# Minibinder mutations at the interface with a Sharpea MarR-family regulator

The target was a MarR-family DNA-binding transcriptional regulator from Sharpea.

Target sequence: MDNIKINFMNVISNVFTSVMKAQEEYIRHSEYSNLSLTEMHVLEAVKKENFPTMSNVSARLKITIGTLTTNVKTIIKKGYLTKKPYPKDHRFMILSLTPRGEDALKVHDQFHQEIIHILDHAIPESEFSFVYHAFEQVQDEVKTFNEELKNKNKGQSQ

Starting binder sequence: SEEVEELQDKLAAVLTGEIDDPDTFEIFMYTTAIIARENGITTADGVVELLREILADAIERHQ

Predicted starting complex, target first:
Amino acid sequence: MDNIKINFMNVISNVFTSVMKAQEEYIRHSEYSNLSLTEMHVLEAVKKENFPTMSNVSARLKITIGTLTTNVKTIIKKGYLTKKPYPKDHRFMILSLTPRGEDALKVHDQFHQEIIHILDHAIPESEFSFVYHAFEQVQDEVKTFNEELKNKNKGQSQ
Amino acid sequence: SEEVEELQDKLAAVLTGEIDDPDTFEIFMYTTAIIARENGITTADGVVELLREILADAIERHQ
Repeated sequence: MDNIKINFMNVISNVFTSVMKAQEEYIRHSEYSNLSLTEMHVLEAVKKENFPTMSNVSARLKITIGTLTTNVKTIIKKGYLTKKPYPKDHRFMILSLTPRGEDALKVHDQFHQEIIHILDHAIPESEFSFVYHAFEQVQDEVKTFNEELKNKNKGQSQ
Repeated sequence: SEEVEELQDKLAAVLTGEIDDPDTFEIFMYTTAIIARENGITTADGVVELLREILADAIERHQ
């Protein structure tokens, strides 16, 4: 098991590195070549948030608000984002994609579809269903474990 | 080593449901399927054992 685990981590590290480099190349050959991969991920985070405040987006990306502020300034200058006070409470700043930002995300989405097609040809979906079941089983085990910790902590706070 | 730890943490986040990105989930799924095939693992139980060990390592690093 240790040798298989070490081999697995090496292979998955190589796959993620290759995918990240391919994403950078895909962006570089697009109309949006002045975006970094990091900046593309900021756009994606803004798109996914229902209420895209600086706080919510920084939390989704697992970065500080200070780091996000620096990235957002650059992305706004490039014309992919806007930042405006929230009308009901000007202490909140709301991020929005410009039309150019929306179009840049389509390039990101196209890359992901191409990667999925390549992987699907290598391993047909019917051949990896047991892997899907394994992921679900481990996710259920983690949920059970976290619920047990919650109950234990409630009992100890008494 | 630091890059490996970041990937272990990302896989653990997929397994805990902390990451809900379908594309990240599918990349992990397909990569795991390739590794299983290469190592003759053909059952969910064999894959579960592998995933448990990876998750345990990630949890240990944050204890």

All structures and changes in binding described here were computed, and none was measured.

## Peripheral salt bridges and the middle of binder helix 2

The first mutant combined L7F, E18F and R52Q and was predicted to be deleterious. In the starting binder, L7 in helix 1 lay against target S13 and F16, while loop residue E18 and R52 in helix 3 formed salt bridges with target K62 and E141, respectively. The mutant could not be placed reliably on the target, so removal of the two charges was only a possible explanation.

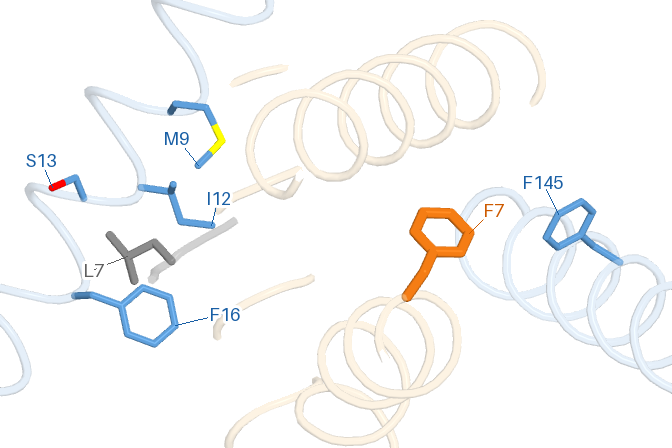
L7F, overlaid on the earlier design's pose, near target M9, I12, S13, F16 and F145, with the old side chain gray, the new one orange and target residues blue. Dashes in these pictures mark polar contacts in a single prediction; the discussion ignores those that don't recur across predictions.

The calculation also disfavored R37Y with T42V. Binder R37 in helix 2 had paired with target E127, and loop residue T42 had only grazed target F130. Tyrosine cannot form that salt bridge, but the modelled complex was too uncertain to establish a cause.

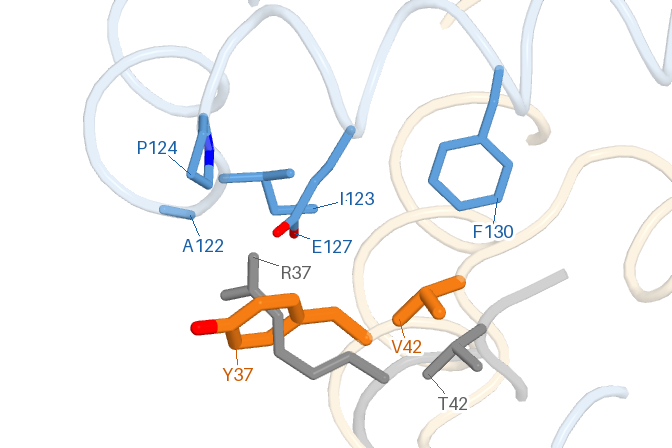
R37Y and T42V beside target A122, I123, P124, E127 and F130.

T31A with T32V, both in helix 2, was predicted to be neutral, and the starting design remained the running best. Binder position 31 shifted its contact from target I12 to V15. Valine, similar in shape to threonine, kept position 32 against target F8, V131 and F135. The salt bridge from binder R37 to target E127 disappeared without a net penalty.

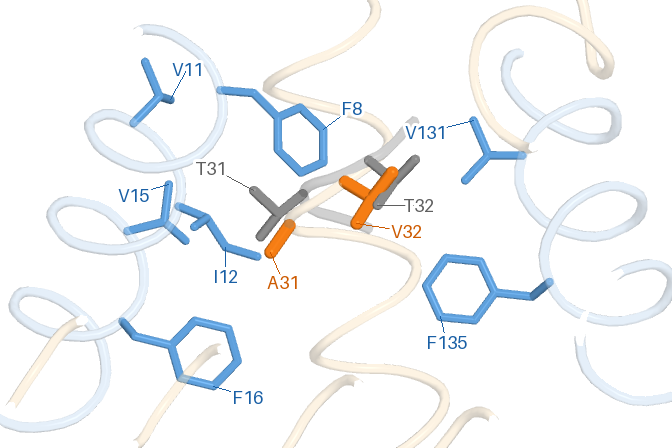
T31A and T32V among target F8, I12, V15, V131 and F135.

A mutant carrying F28V and T43Y was expected to be a weaker binder. F28 in helix 2 had contacted target I12, F16 and F135, whereas loop residue T43 had scarcely reached target F130. No dependable binding geometry emerged, and the penalty could not be assigned to either mutation.

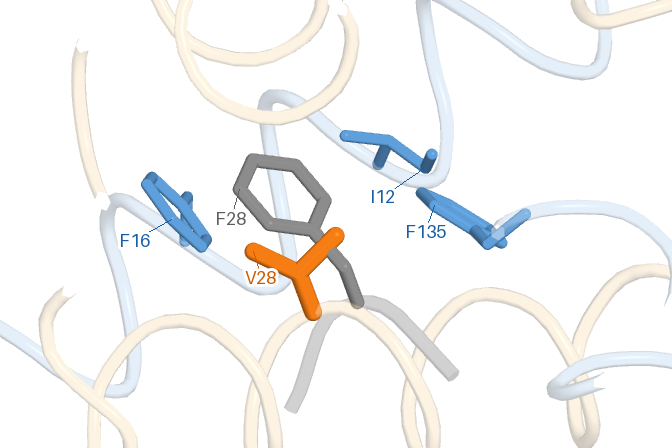
F28V with target I12, F16 and F135.

E18W together with A36I was strongly disfavored by the calculation. Tryptophan removed the loop charge that had paired with target K62, and isoleucine added bulk where binder A36 in helix 2 had met target F130. Lost attraction and crowding were both plausible, although the mutant's placement was too doubtful to show either.

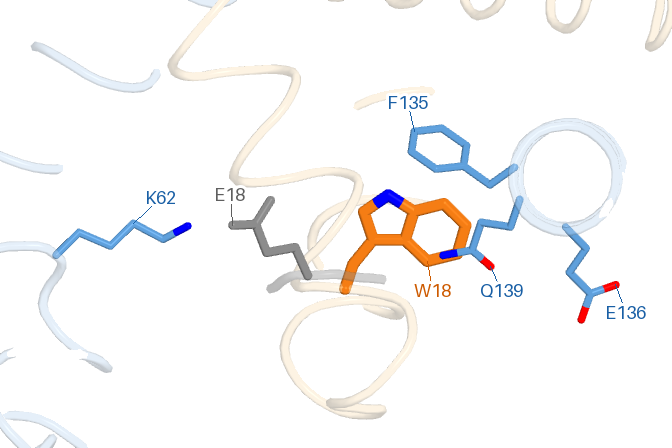
E18W, overlaid on the earlier design's pose, near target K62, F135, E136 and Q139.

## Contacts along the target's N-terminal helix

The single mutation L7T was predicted to be beneficial and gave a new running best. Leucine had rested on target S13 and F16; threonine contacted target M9, I12 and S13 and hydrogen-bonded to S13. Its methyl and hydroxyl groups probably suited a patch where a serine adjoins nonpolar side chains.

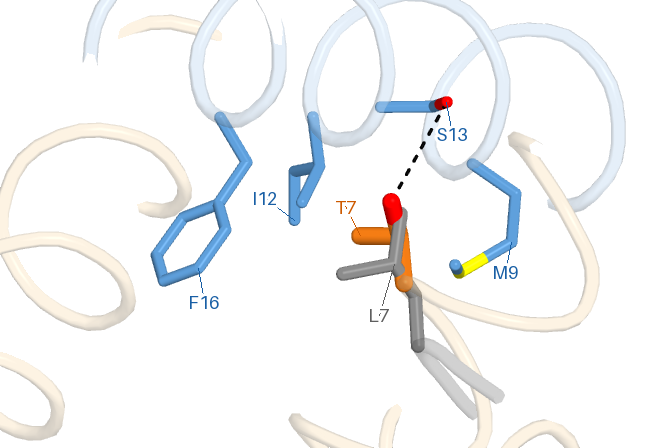
L7T against target M9, I12, S13 and F16.

Adding Q8L and E53W left predicted binding about the same, and neither was kept. Binder position 8 in helix 1 touched target M9 as either residue. In helix 3, E53 had lain against target M1 and near the like charge of target D2, while tryptophan reached target K5 and M9. Binder L50 and I54 both lost contact with target K5, which may have offset any gain.

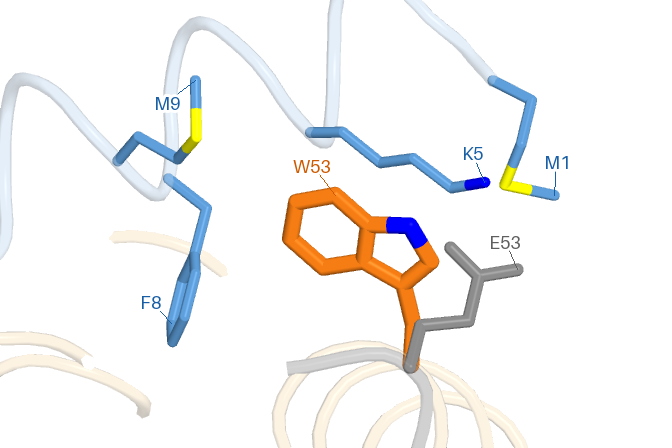
E53W near target M1, K5, F8 and M9.

The I35A and V48A mutant was expected to be a much stronger binder, and both mutations were carried forward. In helix 2, A35 retained the isoleucine's contacts with target F8, V11 and I12. In helix 3, A48 kept target A134 but gave up Q137 and V138. Elsewhere, binder E26 gained a hydrogen bond to target H112, and binder T7 exchanged target I12 for F16. The smaller side chains may have let the helices settle more comfortably, though their separate contributions were unresolved.

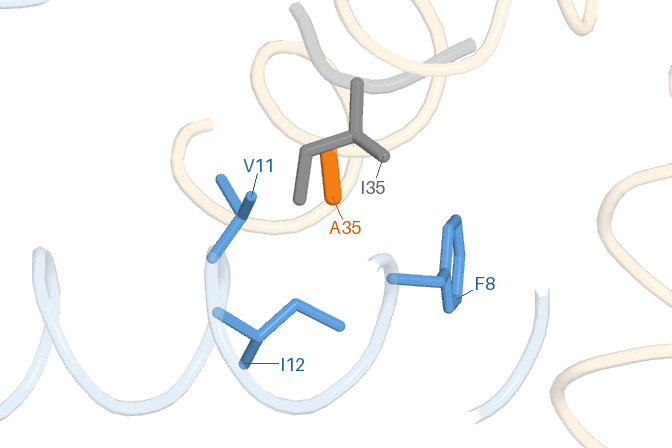
I35A facing target F8, V11 and I12.

Three mutations in helix 2, F25K, F28G and T31A, were together favored by the calculation and entered the running best. F25 had packed against target Y132 and F135, whereas lysine formed a salt bridge with target E136 and a hydrogen bond with Q139. G28 only skimmed target F16 and F135, and A31 kept target I12 and V15 while losing F16. Binder T7 and L11 now reached target I12, previously a partner of the F28 ring. New polar contacts and repacking could each have helped; T31A had earlier been part of a neutral pair.

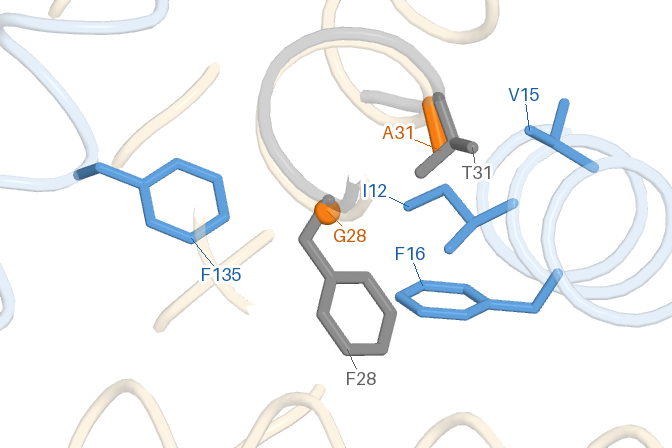
T31A and F28G beside target I12, V15, F16 and F135.

## The surface around target E127 and F135

V14N with R37D was predicted to be deleterious. Position 14 in binder helix 1 kept its backbone hydrogen bond to target Q139. In the running best, R37 hydrogen-bonded to the backbone of target A122 and lay across target I123 and F128. The shorter aspartate lost these contacts and put a negative charge near target E127, making it the likelier cause. The salt bridge from binder K25 was also lost.

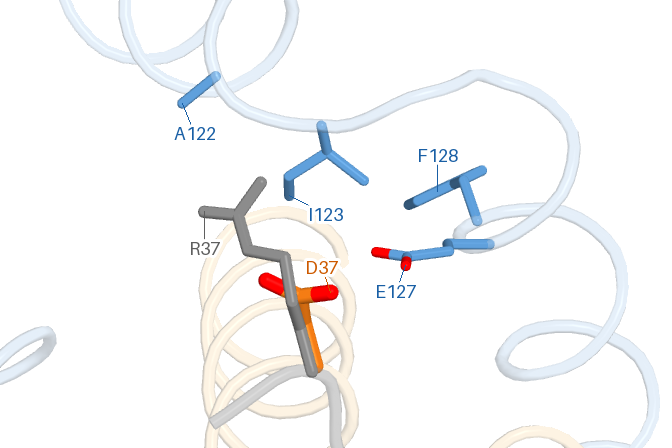
R37D near target A122, I123, E127 and F128.

The calculation was indifferent to I27V with T32M, so the running best stood. Shortening binder residue 27 in helix 2 preserved contact with target F16 but not V19 or H112. M32 kept target F8 and F135 and exchanged V131 for I12. Binder K25 again lost its salt bridge, this time without a net cost, suggesting that the pairing was dispensable.

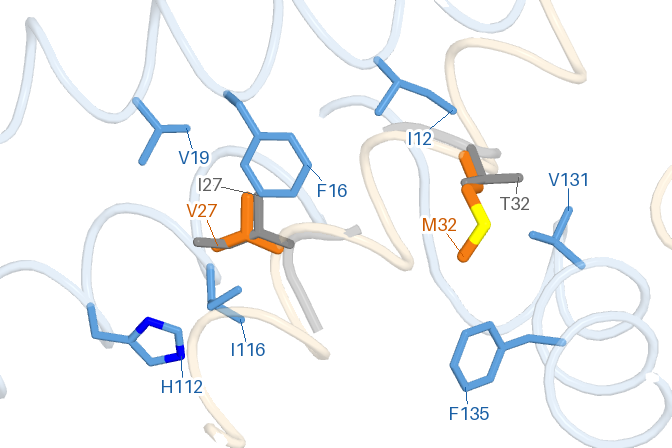
T32M and I27V among target I12, F16, V19, H112, V131 and F135.

L51K alone was expected to give a far weaker binder. Leucine in helix 3 had packed against target A134, F135 and V138, of which lysine retained only V138. Binder T7 also lost its contacts with target M9, I12 and F16. Placing a charge on this nonpolar patch was probably costly and appeared to disturb packing well beyond the mutated site.

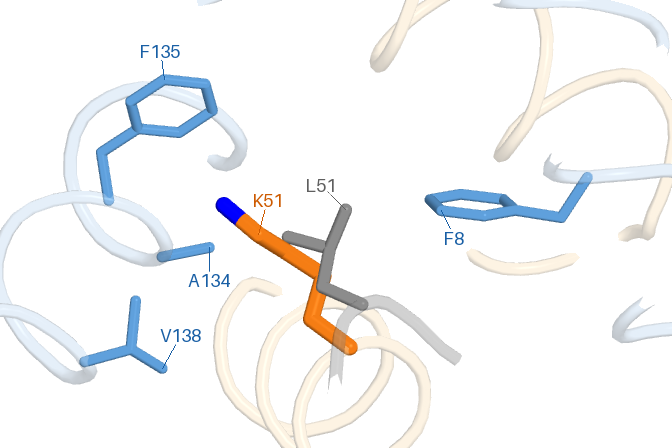
L51K with target F8, A134, F135 and V138.

## The length of binder helix 2 and its flanking helices

The combination of Q8M, E26I and A35Y was predicted to be strongly deleterious. Binder M8 added target I12 to its contact with M9. I26 in helix 2 could not keep the glutamate's hydrogen bond to target H112 and hardly reached target I116. Y35 met target N7, F8 and V11 but no longer I12, which binder T7 and L11 also lost. The missing hydrogen bond and the bulky ring were both possible causes.

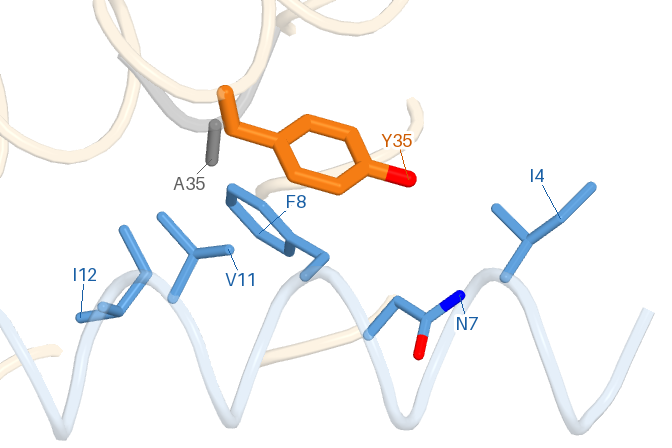
A35Y beside target I4, N7, F8, V11 and I12.

V14I with D45T was predicted to be neutral and was not retained. Binder I14 preserved the backbone hydrogen bond to target Q139 and added contact with target F135. D45 in helix 3 had only brushed target Q137, and threonine found no consistent partner. Both polar contacts of binder K25 disappeared with little overall effect.

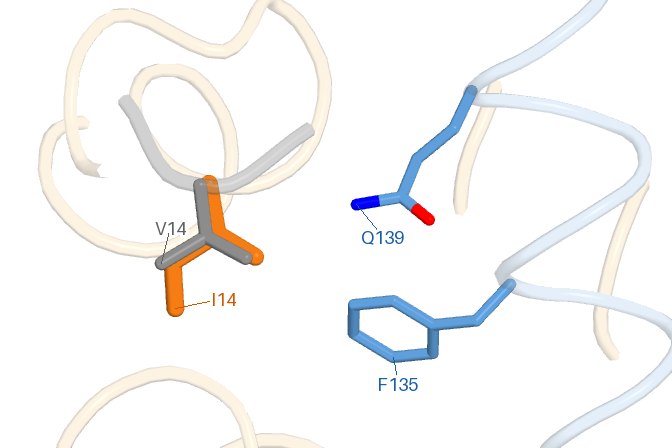
V14I next to target F135 and Q139.

N39E, near the end of helix 2, was neither favored nor disfavored by the calculation, leaving the running best unchanged. Asparagine had touched target I4 and hydrogen-bonded to target N7, while glutamate lay against target I4 and F8. The hydrogen bond therefore seemed replaceable.

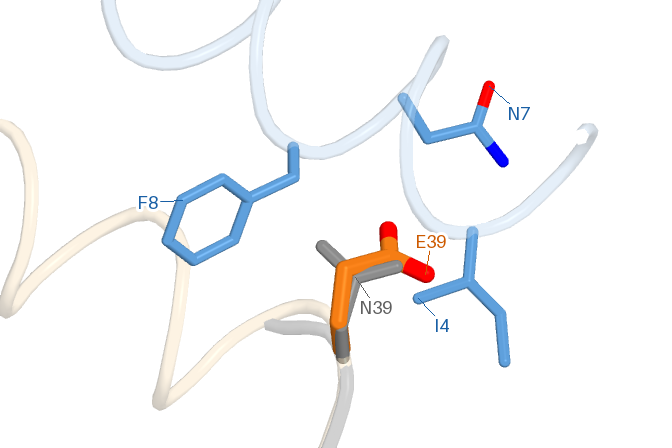
N39E near target I4, N7 and F8.

The G28L and Y30L mutant was expected to be a weaker binder. L28 contacted target F16. Y30 in helix 2 had lain on target I116, L119 and D120 and hydrogen-bonded to D120; leucine traded D120 for target I123 and F128. Binder E26 also lost its hydrogen bond to target H112 and came near the like charge of target D120. The added nonpolar contact apparently failed to compensate for these polar changes.

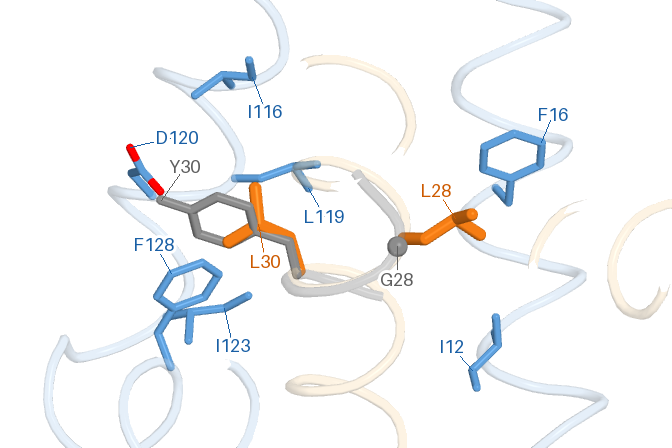
Y30L and G28L among target F16, I116, L119, D120, I123 and F128.

The calculation disfavored the triple mutant Y30A, A31E and T32V. Binder A30 kept only target L119, and E31 brought a carboxylate against the nonpolar target residues V15 and F16. V32 preserved the threonine's contacts, as it had in an earlier neutral mutant, so positions 30 and 31 were the more probable sources of the penalty.

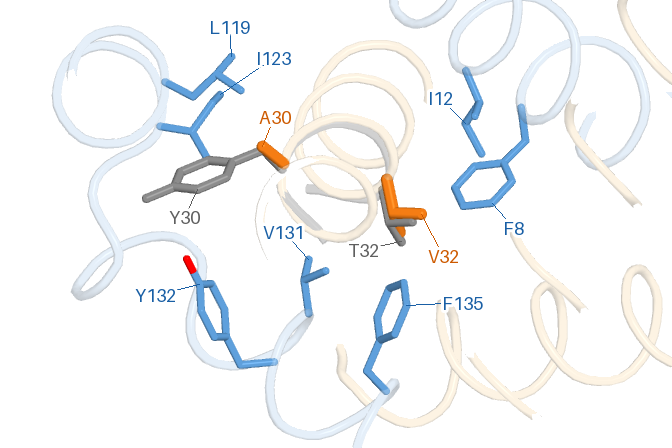
Y30A and T32V with target F8, L119, I123, V131 and F135.

D23E, E38F and L51I together were predicted to be highly deleterious. D23, early in helix 2, had hydrogen-bonded to target H112 while sitting near target E44. Glutamate bonded to target Q23 and H108 instead and lay close to both acidic target residues E44 and D109. Binder position 38 touched target V11 before and after, and I51 kept target F135 and V138 but lost A134. Added repulsion or a poorer fit of the β-branched isoleucine may have contributed, but the contacts did not clearly explain so large a change.

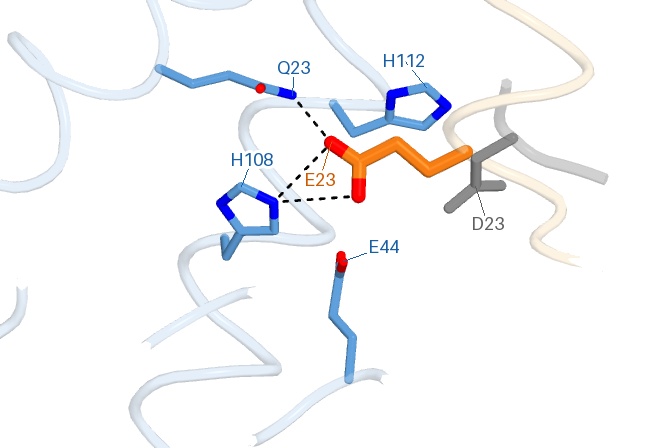
D23E beside target Q23, E44, H108 and H112.

## The interface as a whole

The best design overall carried L7T, F25K, F28G, T31A, I35A and V48A. It was expected to be a far stronger binder than the starting design, and its interface was modelled with confidence.

Final binder sequence: SEEVEETQDKLAAVLTGEIDDPDTKEIGMYATAIAARENGITTADGVAELLREILADAIERHQ

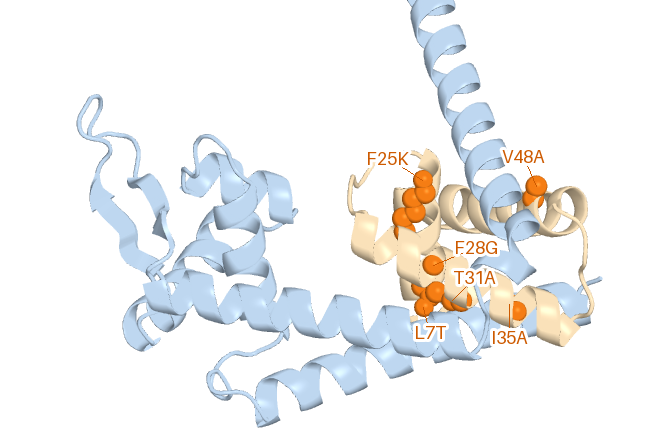
The final complex, with the target pale blue, the binder pale orange and side chains that differ from the start shown as orange spheres.

The predictions favored a binder that covered the target's nonpolar surface around F8, I12, F16, A134, F135 and V138 without excess bulk. The clearest evidence came from single mutations: threonine was preferred to leucine at binder position 7, where it hydrogen-bonded to target S13, and leucine was strongly preferred to lysine at position 51. Small side chains were favored as groups, with alanine at binder positions 35 and 48, and glycine at 28 and alanine at 31 alongside lysine at 25.

Around this core, combined mutants suggested keeping binder Y30 for target D120, binder D23 and E26 for target H112, binder R37 for the backbone of target A122 and, more tentatively, binder E18 for target K62. Binder positions 8, 14, 27, 32, 39, 45 and 53 each accepted a substitution in a neutral mutant. The predictions argued against charge on the nonpolar patch facing binder position 51 and, less certainly, against charge at 31, large side chains at 28, 35 and 36, and acidic groups brought close to target D109, D120 or E127.